# Nanobody variants against a Streptomyces recombinase family protein

Target, a recombinase family protein from Streptomyces (possibly one domain of it): MRQSTARRTQSWMDRERADHARLYPHEVRIEVDPYGPLGAARRENLDRVVAQVRARGRNPRVCLYAPSFDGQVPRASLESAANYAERQSWQVGPQQFYTDPSGATAPQDRPGWSLVRQQVRAGFADGVVVITADVVSRQAAQYREELDWFEEHHGFIALVVSEPVTGLA

Starting nanobody, numbered sequentially along the chain: EVQLVESGGGLVQPGRSLTLSCAASGFSVLIYVMGWYRQAPGKQRELVAAIDGDDTTYADSVKGRFTISRDNAKNSIYLQMNSLRPEDTALYYCARKQLYNLGGGADVWGQGTQVTVSS

Backbone model:
């Protein structure tokens, strides 16, 4: 049976959705499954990397990443991502959090996201925690590219709120 | 493991200064609101100072005398206590606060460091 982490996640999900809707009012979740099987692929890679790191006798290290709004440091999102990592027994380094201004910039054009990728490529981080998939990209093709990149470099992307899976398992 | 470890307490004379330190491990002090609390014998624990990013707040009883600060490289916070008074005598605790989730309040505490201000 499911564990009782839903209360915290649910409250945070409602707040994050409200913030997102305020900033992107023209973006309605009309698509039933905008990411398709990418959520399963992400979860499989995450489980694989975590298992490999733990087999080496340590817990995963992660970066945190969140978009900034109105030039403000996104403390609510970063706090939620950090709390999520703590629940997984993952370690967050003292300065291992990164931001970019919110917007439609592709992941590869974002300085903060580039720093996340650099930490993963260099082996300083095993993954990144973000709130939702659309923090990485609203475009499934770009999201797939990032998932593929992370898998190639032996890192994972973790979501505080999983990809929408309406009518799917 | 998430931990907070305070140090720097001691016995000092009125009017003197003392610096408390709090080293954090297992999380980043930059992400959370961090605070110093104190508890005198027989009294409830009270907030003394808090730091939220670059913003600081202080209890009225310590404004102008105490300064909270953060060193990101050491993942630590400090409380500089100047012009100490006997009524500042207390066990001082470092705490991590949940401000945006779980309804606020402190969720991680250090063991405390004793400050005694006496002639």
């Amino acid at each position: 049976m499911r564990q009782s982490t839903a209360r915290r996640t649910q409250s945070w999900m409602d707040r994050e959705r409200a913030d997102h809707a305020r900033l992107y009012p023209h973006e309605v979740r009309i698509e039933v499954d905008p990411y398709g099987p990418l959520g399963a692929a992400r979860r499989e890679n995450l489980d694989r990397v975590v298992a490999q790191v733990r087999a080496r006798g340590r817990n995963p290290r992660v970066c945190l990443y969140a978009p900034s709004f109105d030039g403000q440091v996104p403390r609510a999102s970063l706090e939620s991502a950090a709390n999520y990592a703590e629940r997984q027994s993952w370690q967050v380094g003292p300065q291992q959090f990164y931001t970019d201004p919110s917007g439609a910039t592709a992941p590869q054009d974002r300085p903060g996201w580039s720093l996340v990728r650099q930490q993963v490529r260099a082996g300083f981080a095993d993954g990144v925690v973000v709130i939702t998939a659309d923090v990485v990209s609203r475009q499934a093709a770009q999201y797939r590219e990032e998932l593929d990149w992370f898998e190639e470099h032996h890192g994972f992307i973790a979501l505080v709120v999983s990809e929408p899976v309406t009518g799917l398992a | 493991e998430v931990q907070l470890v305070e140090s720097g307490g001691g016995l000092v004379q009125p009017g003197r200064s003392l610096t408390l330190s709090c080293a954090a491990s297992g999380f980043s002090v930059l992400i959370y609101v961090m605070g110093w609390y104190r508890q005198a014998p027989g009294k409830q624990r009270e907030l003394v100072a808090a730091i939220d990013g670059d913003d600081t707040t202080y209890a009225d009883s310590v404004k102008g005398r105490f300064t909270i600060s953060r060193d990101n490289a050491k993942n630590s916070i400090y409380l500089q206590m100047n012009s100490l008074r006997p009524e500042d005598t207390a066990l001082y605790y470092c705490a991590r606060k949940q401000l945006y989730n779980l309804g606020g309040g402190a969720d991680v505490w250090g063991q405390g460091t004793q400050v005694t201000v006496s002639s």

All structures and outcomes here came from a structure prediction model, and none was tested experimentally.

## Round 1: Y32F

Y32, in the binder's CDR1, lay against the target's helical residues E79 and A82 and hydrogen-bonded to N83. Y32F gave a better predicted binder and was carried forward. F32 kept the packing without the hydrogen bond, and binder S28 gained contact with target F97. The ring apparently mattered more than its hydroxyl, which may have been costly to strip of water.

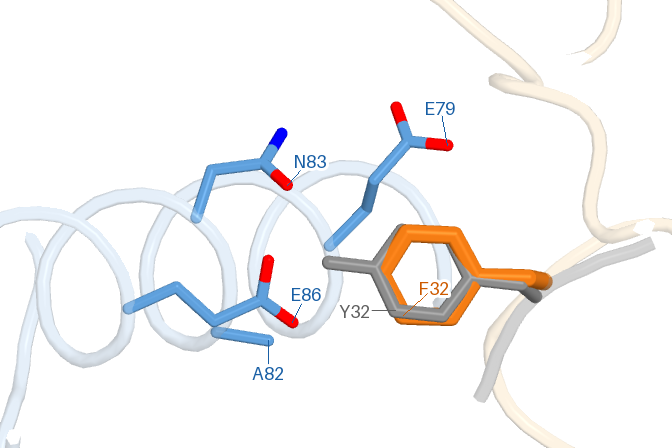
Y32F beside target E79, A82, N83 and E86, with the old side chain gray, the new one orange and target residues blue. Only one of the repeated predictions is pictured each time, with dashes for its possible hydrogen bonds; the description keeps to bonds found in a majority of the models.

## Round 2: S28D

S28 in CDR1 hydrogen-bonded to the backbone of target P94 and rested against P94 and F97. The calculation strongly disfavored S28D relative to the best design so far, and serine stayed. The variant could not be placed reliably on the target. Aspartate is larger and charged, and probably suited this nonpolar patch poorly.

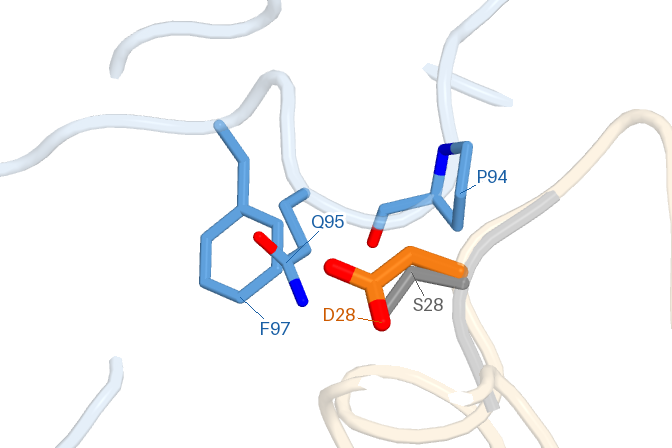
S28D laid onto the earlier design's pose, with target P94, Q95 and F97.

## Round 3: S28F

S28F put an aromatic ring in place of the same binder serine, beside target P94 and F97. The result was a far poorer predicted binder and was dropped. No dependable binding arrangement emerged. Since a hydrophobic replacement fared badly too, limited room seemed a likelier shared cause than charge.

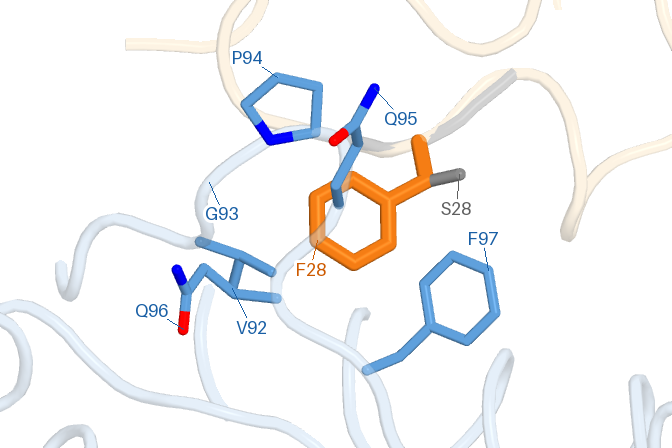
S28F overlaid on the earlier pose, with target residues V92 through F97.

## Round 4: F32W

Binder F32, which sat against target E79 and A82, was enlarged to tryptophan. F32W was heavily disfavored by the calculation, so phenylalanine remained. The modelled complex was too uncertain to assign contacts. A site that accepted the single rings of tyrosine and phenylalanine may have been unable to fit the fused rings of indole.

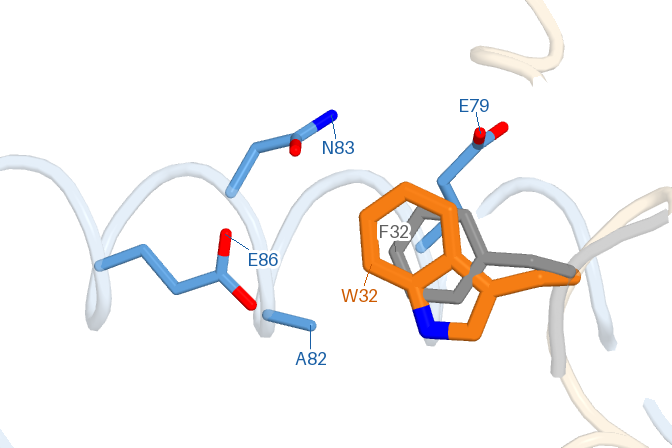
F32W with target E79, A82, N83 and E86.

## Round 5: Q98S

In CDR3, Q98 formed a hydrogen bond with target N83. Shortening it to serine produced a much poorer predicted binder, which was set aside. The model found no convincing placement for it. Serine probably could not reach N83, which had already lost its other hydrogen bond to the binder with Y32F.

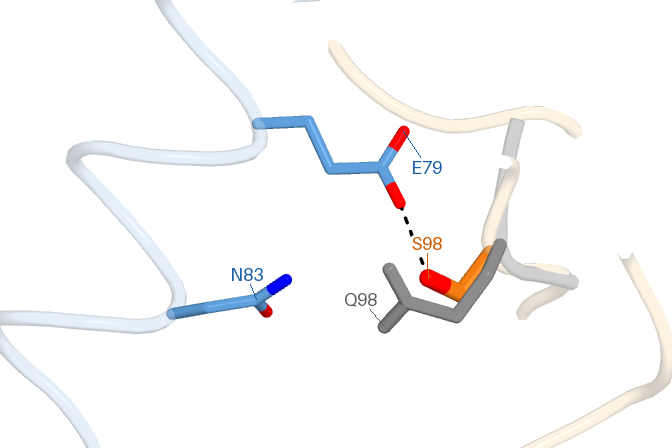
Q98S with target E79 and N83.

## Round 6: G53E

G53 in CDR2 only grazed target R75. G53E was disfavored by the calculation, and glycine was retained. E53 did form a salt bridge with R75, so the contacts did not explain the result. Possibly the loop needed glycine's backbone freedom, or a further acid between binder D52 and D54 brought repulsion.

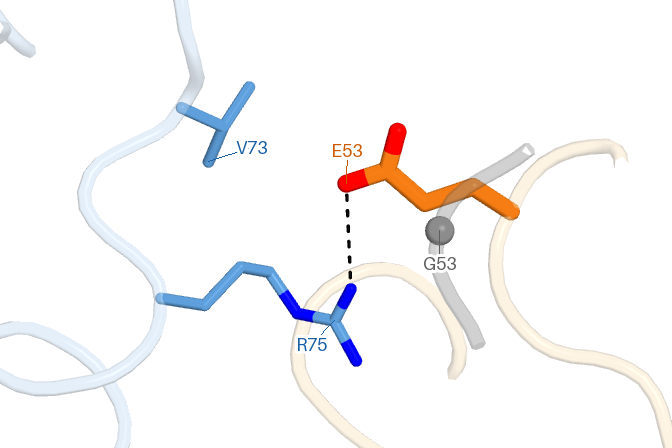
G53E with target V73 and R75.

## Round 7: R96K

R96 in CDR3 made a salt bridge with target E86, and the replacement R96K preserved its positive charge. The variant was a far poorer predicted binder, so arginine stayed. Its position on the target was unresolved. Charge alone seemed insufficient: arginine reaches farther than lysine, and its flat guanidinium group can engage both oxygens of a carboxylate.

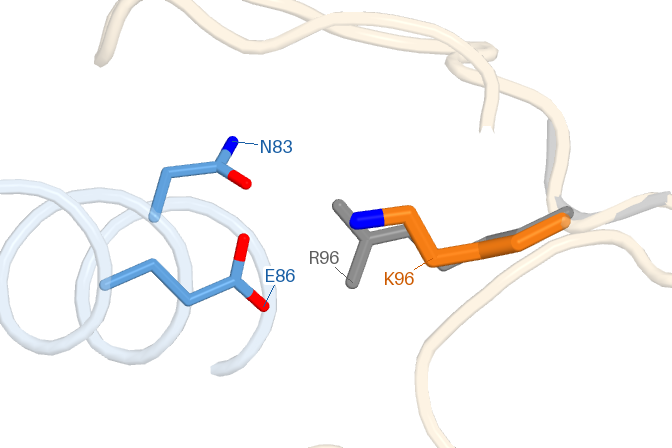
R96K superimposed on the earlier pose, with target N83 and E86.

## Round 8: I31Y

I31 in CDR1 nestled among target L78, E79 and F97, where a helix met a strand. The calculation strongly disfavored I31Y, and it was not kept. No trustworthy contacts could be read. Tyrosine's long, polar-tipped ring was probably a poor match for a recess that held a compact aliphatic group.

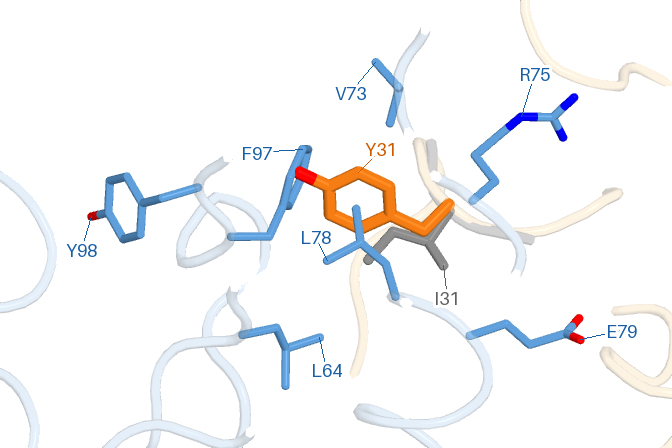
I31Y laid onto the earlier pose, with target residues including L64, L78, E79 and F97.

## Round 9: A106P

A106 in CDR3 had no consistent contact with the target. A106P was favored by the calculation and became part of the best design so far. P106 made no steady contact either, but binder L30 moved its packing from target F97 to V73, and binder S28 ceased to rest against target P94. These shifts did not clearly explain the gain. Proline restricts the backbone and may have steadied CDR3 in a useful shape.

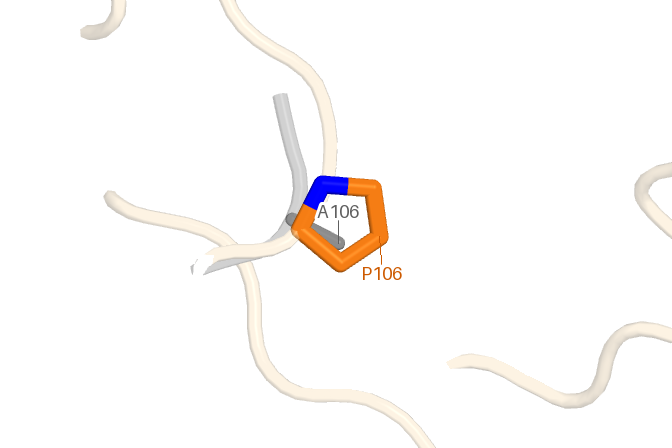
A106P, with no target residue near enough to be drawn.

## Round 10: S28Y

Binder S28 now touched only target F97. Exchanging it for tyrosine gave a much poorer predicted binder than the best design so far, and serine was kept. The model could not settle on a complex. All three replacements at this position were bigger than serine, consistent with a tight space.

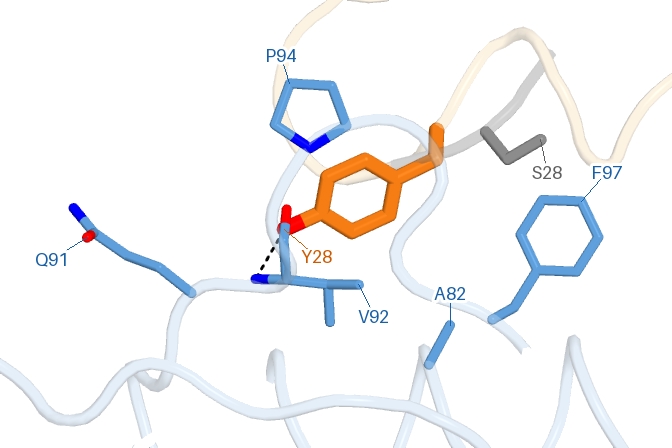
S28Y with target A82, Q91, V92, P94 and F97.

## Round 11: D52E

D52 in CDR2 formed a salt bridge with target R75, and D52E lengthened it by one methylene. This replacement was strongly disfavored by the calculation and was discarded. E52 had no lasting target contact, and binder I31 lost a backbone hydrogen bond to R75, although binder L30 regained target F97. Aspartate's shorter reach may have held R75 where the CDR1 backbone could also engage it.

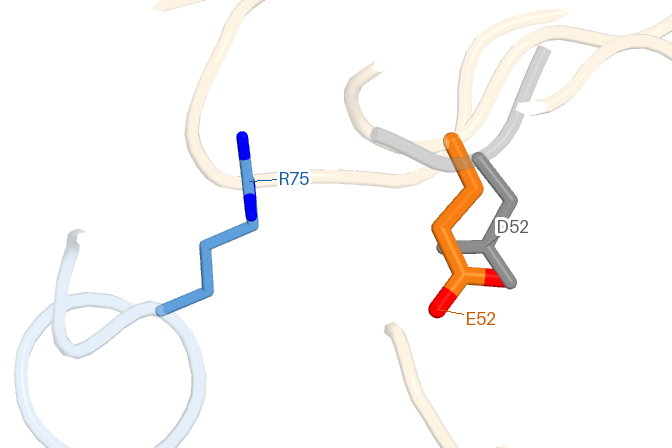
D52E with target R75.

## Round 12: I31R

Binder I31 contacted target L78, E79 and F97 and made a backbone hydrogen bond to R75. With I31R the design became a far poorer predicted binder, so isoleucine remained. The variant had no reliable docked position. Although arginine might in principle pair with target E79, it was probably, like tyrosine, too large and polar for this mostly hydrophobic recess.

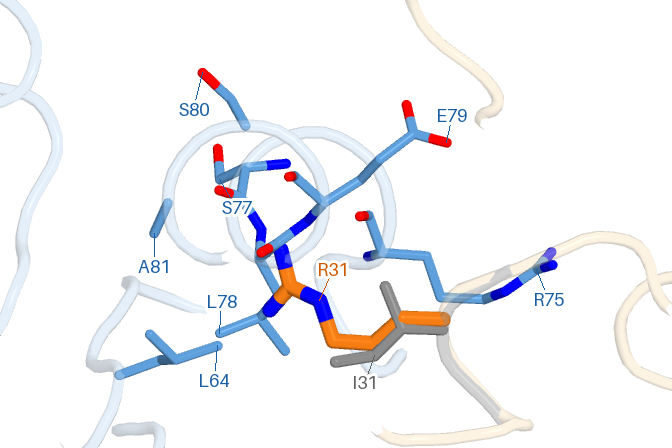
I31R overlaid on the earlier pose, with target residues including L64, R75, L78 and E79.

## Round 13: L99I

L99 in CDR3 leaned on target R75 and A76 and made a backbone hydrogen bond to E79. The calculation was essentially indifferent to L99I, and the best design so far kept leucine. I99 lay against R75 and E79 and preserved the backbone bond. That bond did not involve the binder's side chain, which may explain why either isomer served.

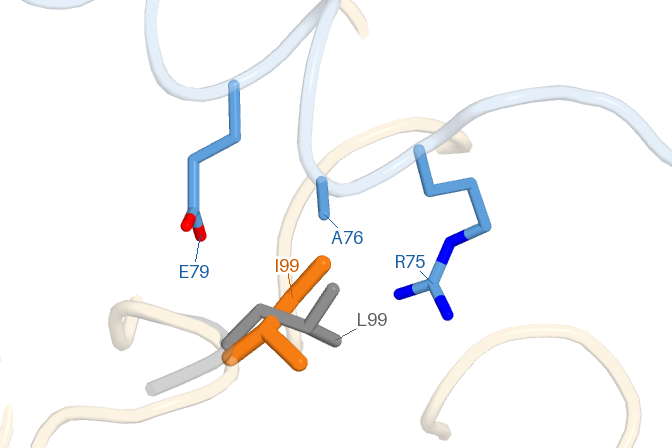
L99I with target R75, A76 and E79.

## Round 14: F32N

Binder F32 covered target E79 and A82, with a backbone hydrogen bond to R75. F32N yielded a much poorer predicted binder and was not carried forward. Its interface could not be modelled with confidence. Asparagine probably offered too little packing surface. Taken with the tyrosine and tryptophan results, this suggested that a single aromatic ring fitted best.

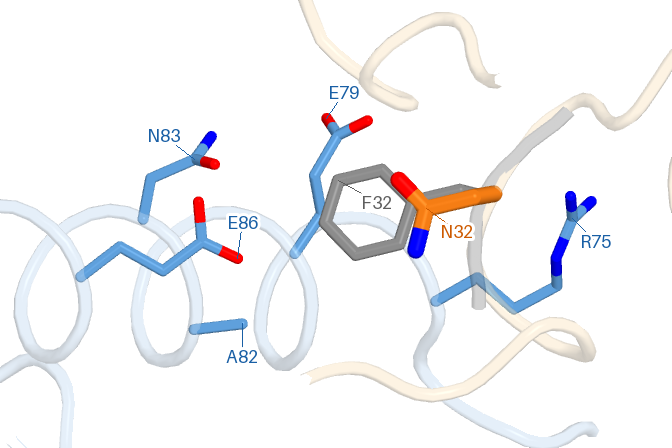
F32N superimposed on the earlier pose, with target R75, E79, A82, N83 and E86.

## Round 15: Y100S

Y100 in CDR3 rested against target A76. The calculation favored Y100S, which joined the best design so far. S100 gave up the A76 contact but hydrogen-bonded to target E79 through both backbone and side chain, while binder S28 again touched target P94. A short hydroxyl-bearing side chain likely let the loop engage the carboxylate more closely, outweighing the lost ring contact.

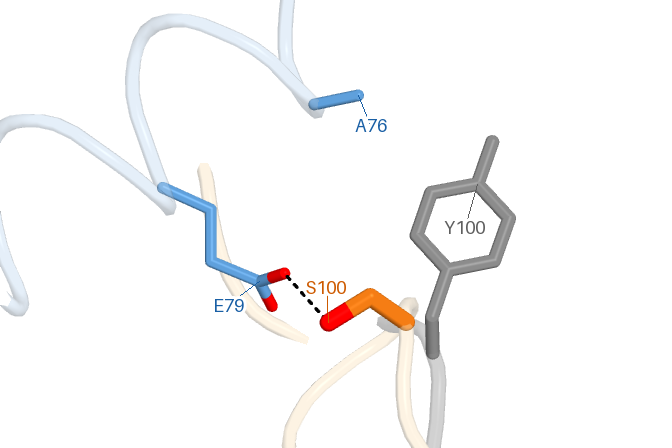
Y100S with target A76 and E79.

## Round 16: L102P

L102 in CDR3 made no persistent contact with the target. L102P gave a better predicted binder and was kept. P102 also lacked a steady partner, while binder L30 recovered its contact with target F97. The effect appeared indirect, perhaps a stiffening of the loop, though the contacts could not establish this.

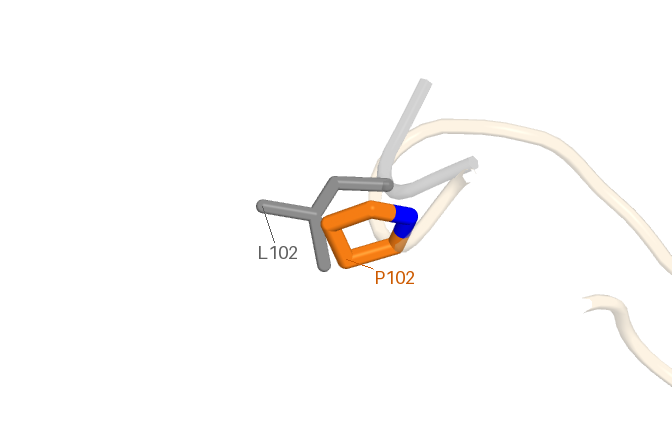
L102P, with no target residue close enough to be shown.

## The resulting design and the target's preferences

The best design overall: EVQLVESGGGLVQPGRSLTLSCAASGFSVLIFVMGWYRQAPGKQRELVAAIDGDDTTYADSVKGRFTISRDNAKNSIYLQMNSLRPEDTALYYCARKQLSNPGGGPDVWGQGTQVTVSS

It carried Y32F, Y100S, L102P and A106P, and was a far better predicted binder than the starting nanobody, with a confidently modelled interface.

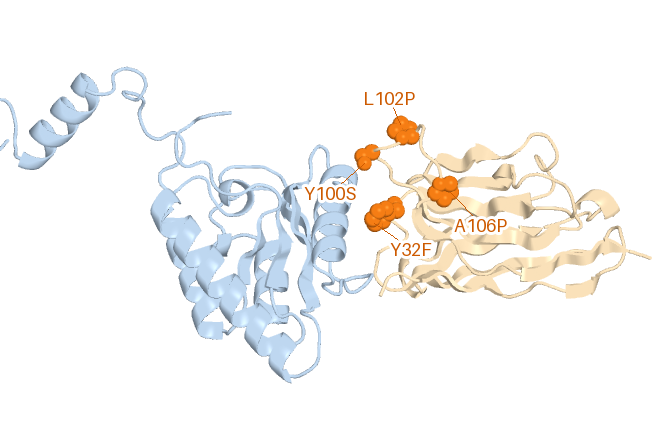
The whole final complex, with the target pale blue, the binder pale orange and side chains that differ from the start as orange spheres.

The predictions favored a closely fitted CDR1 against the target's R75 to E86 helix and the neighboring P94 and F97. This meant a small serine at binder position 28, a compact hydrophobic isoleucine at 31 and a single aromatic ring, preferably phenylalanine, at 32. Binder L30 added packing against target V73 and F97. Framework residues V2, N72, A73 and N75 also met the target, but neither they nor L30 were varied.

Around this core, the calculation favored polar side chains of the proper reach: binder D52 for target R75, R96 for E86, Q98 for N83 and S100 for E79. Binder position 99 accepted leucine or isoleucine, and proline was favored at CDR3 positions 102 and 106, which made no steady target contact.

The predictions argued against larger residues at binder positions 28 and 31, tryptophan or asparagine at 32, and a shortened side chain at 98. They also disfavored glutamate at 53 despite its new salt bridge, and D52E and R96K despite their conserved charges, suggesting that complementary charge helped only when the geometry also fitted.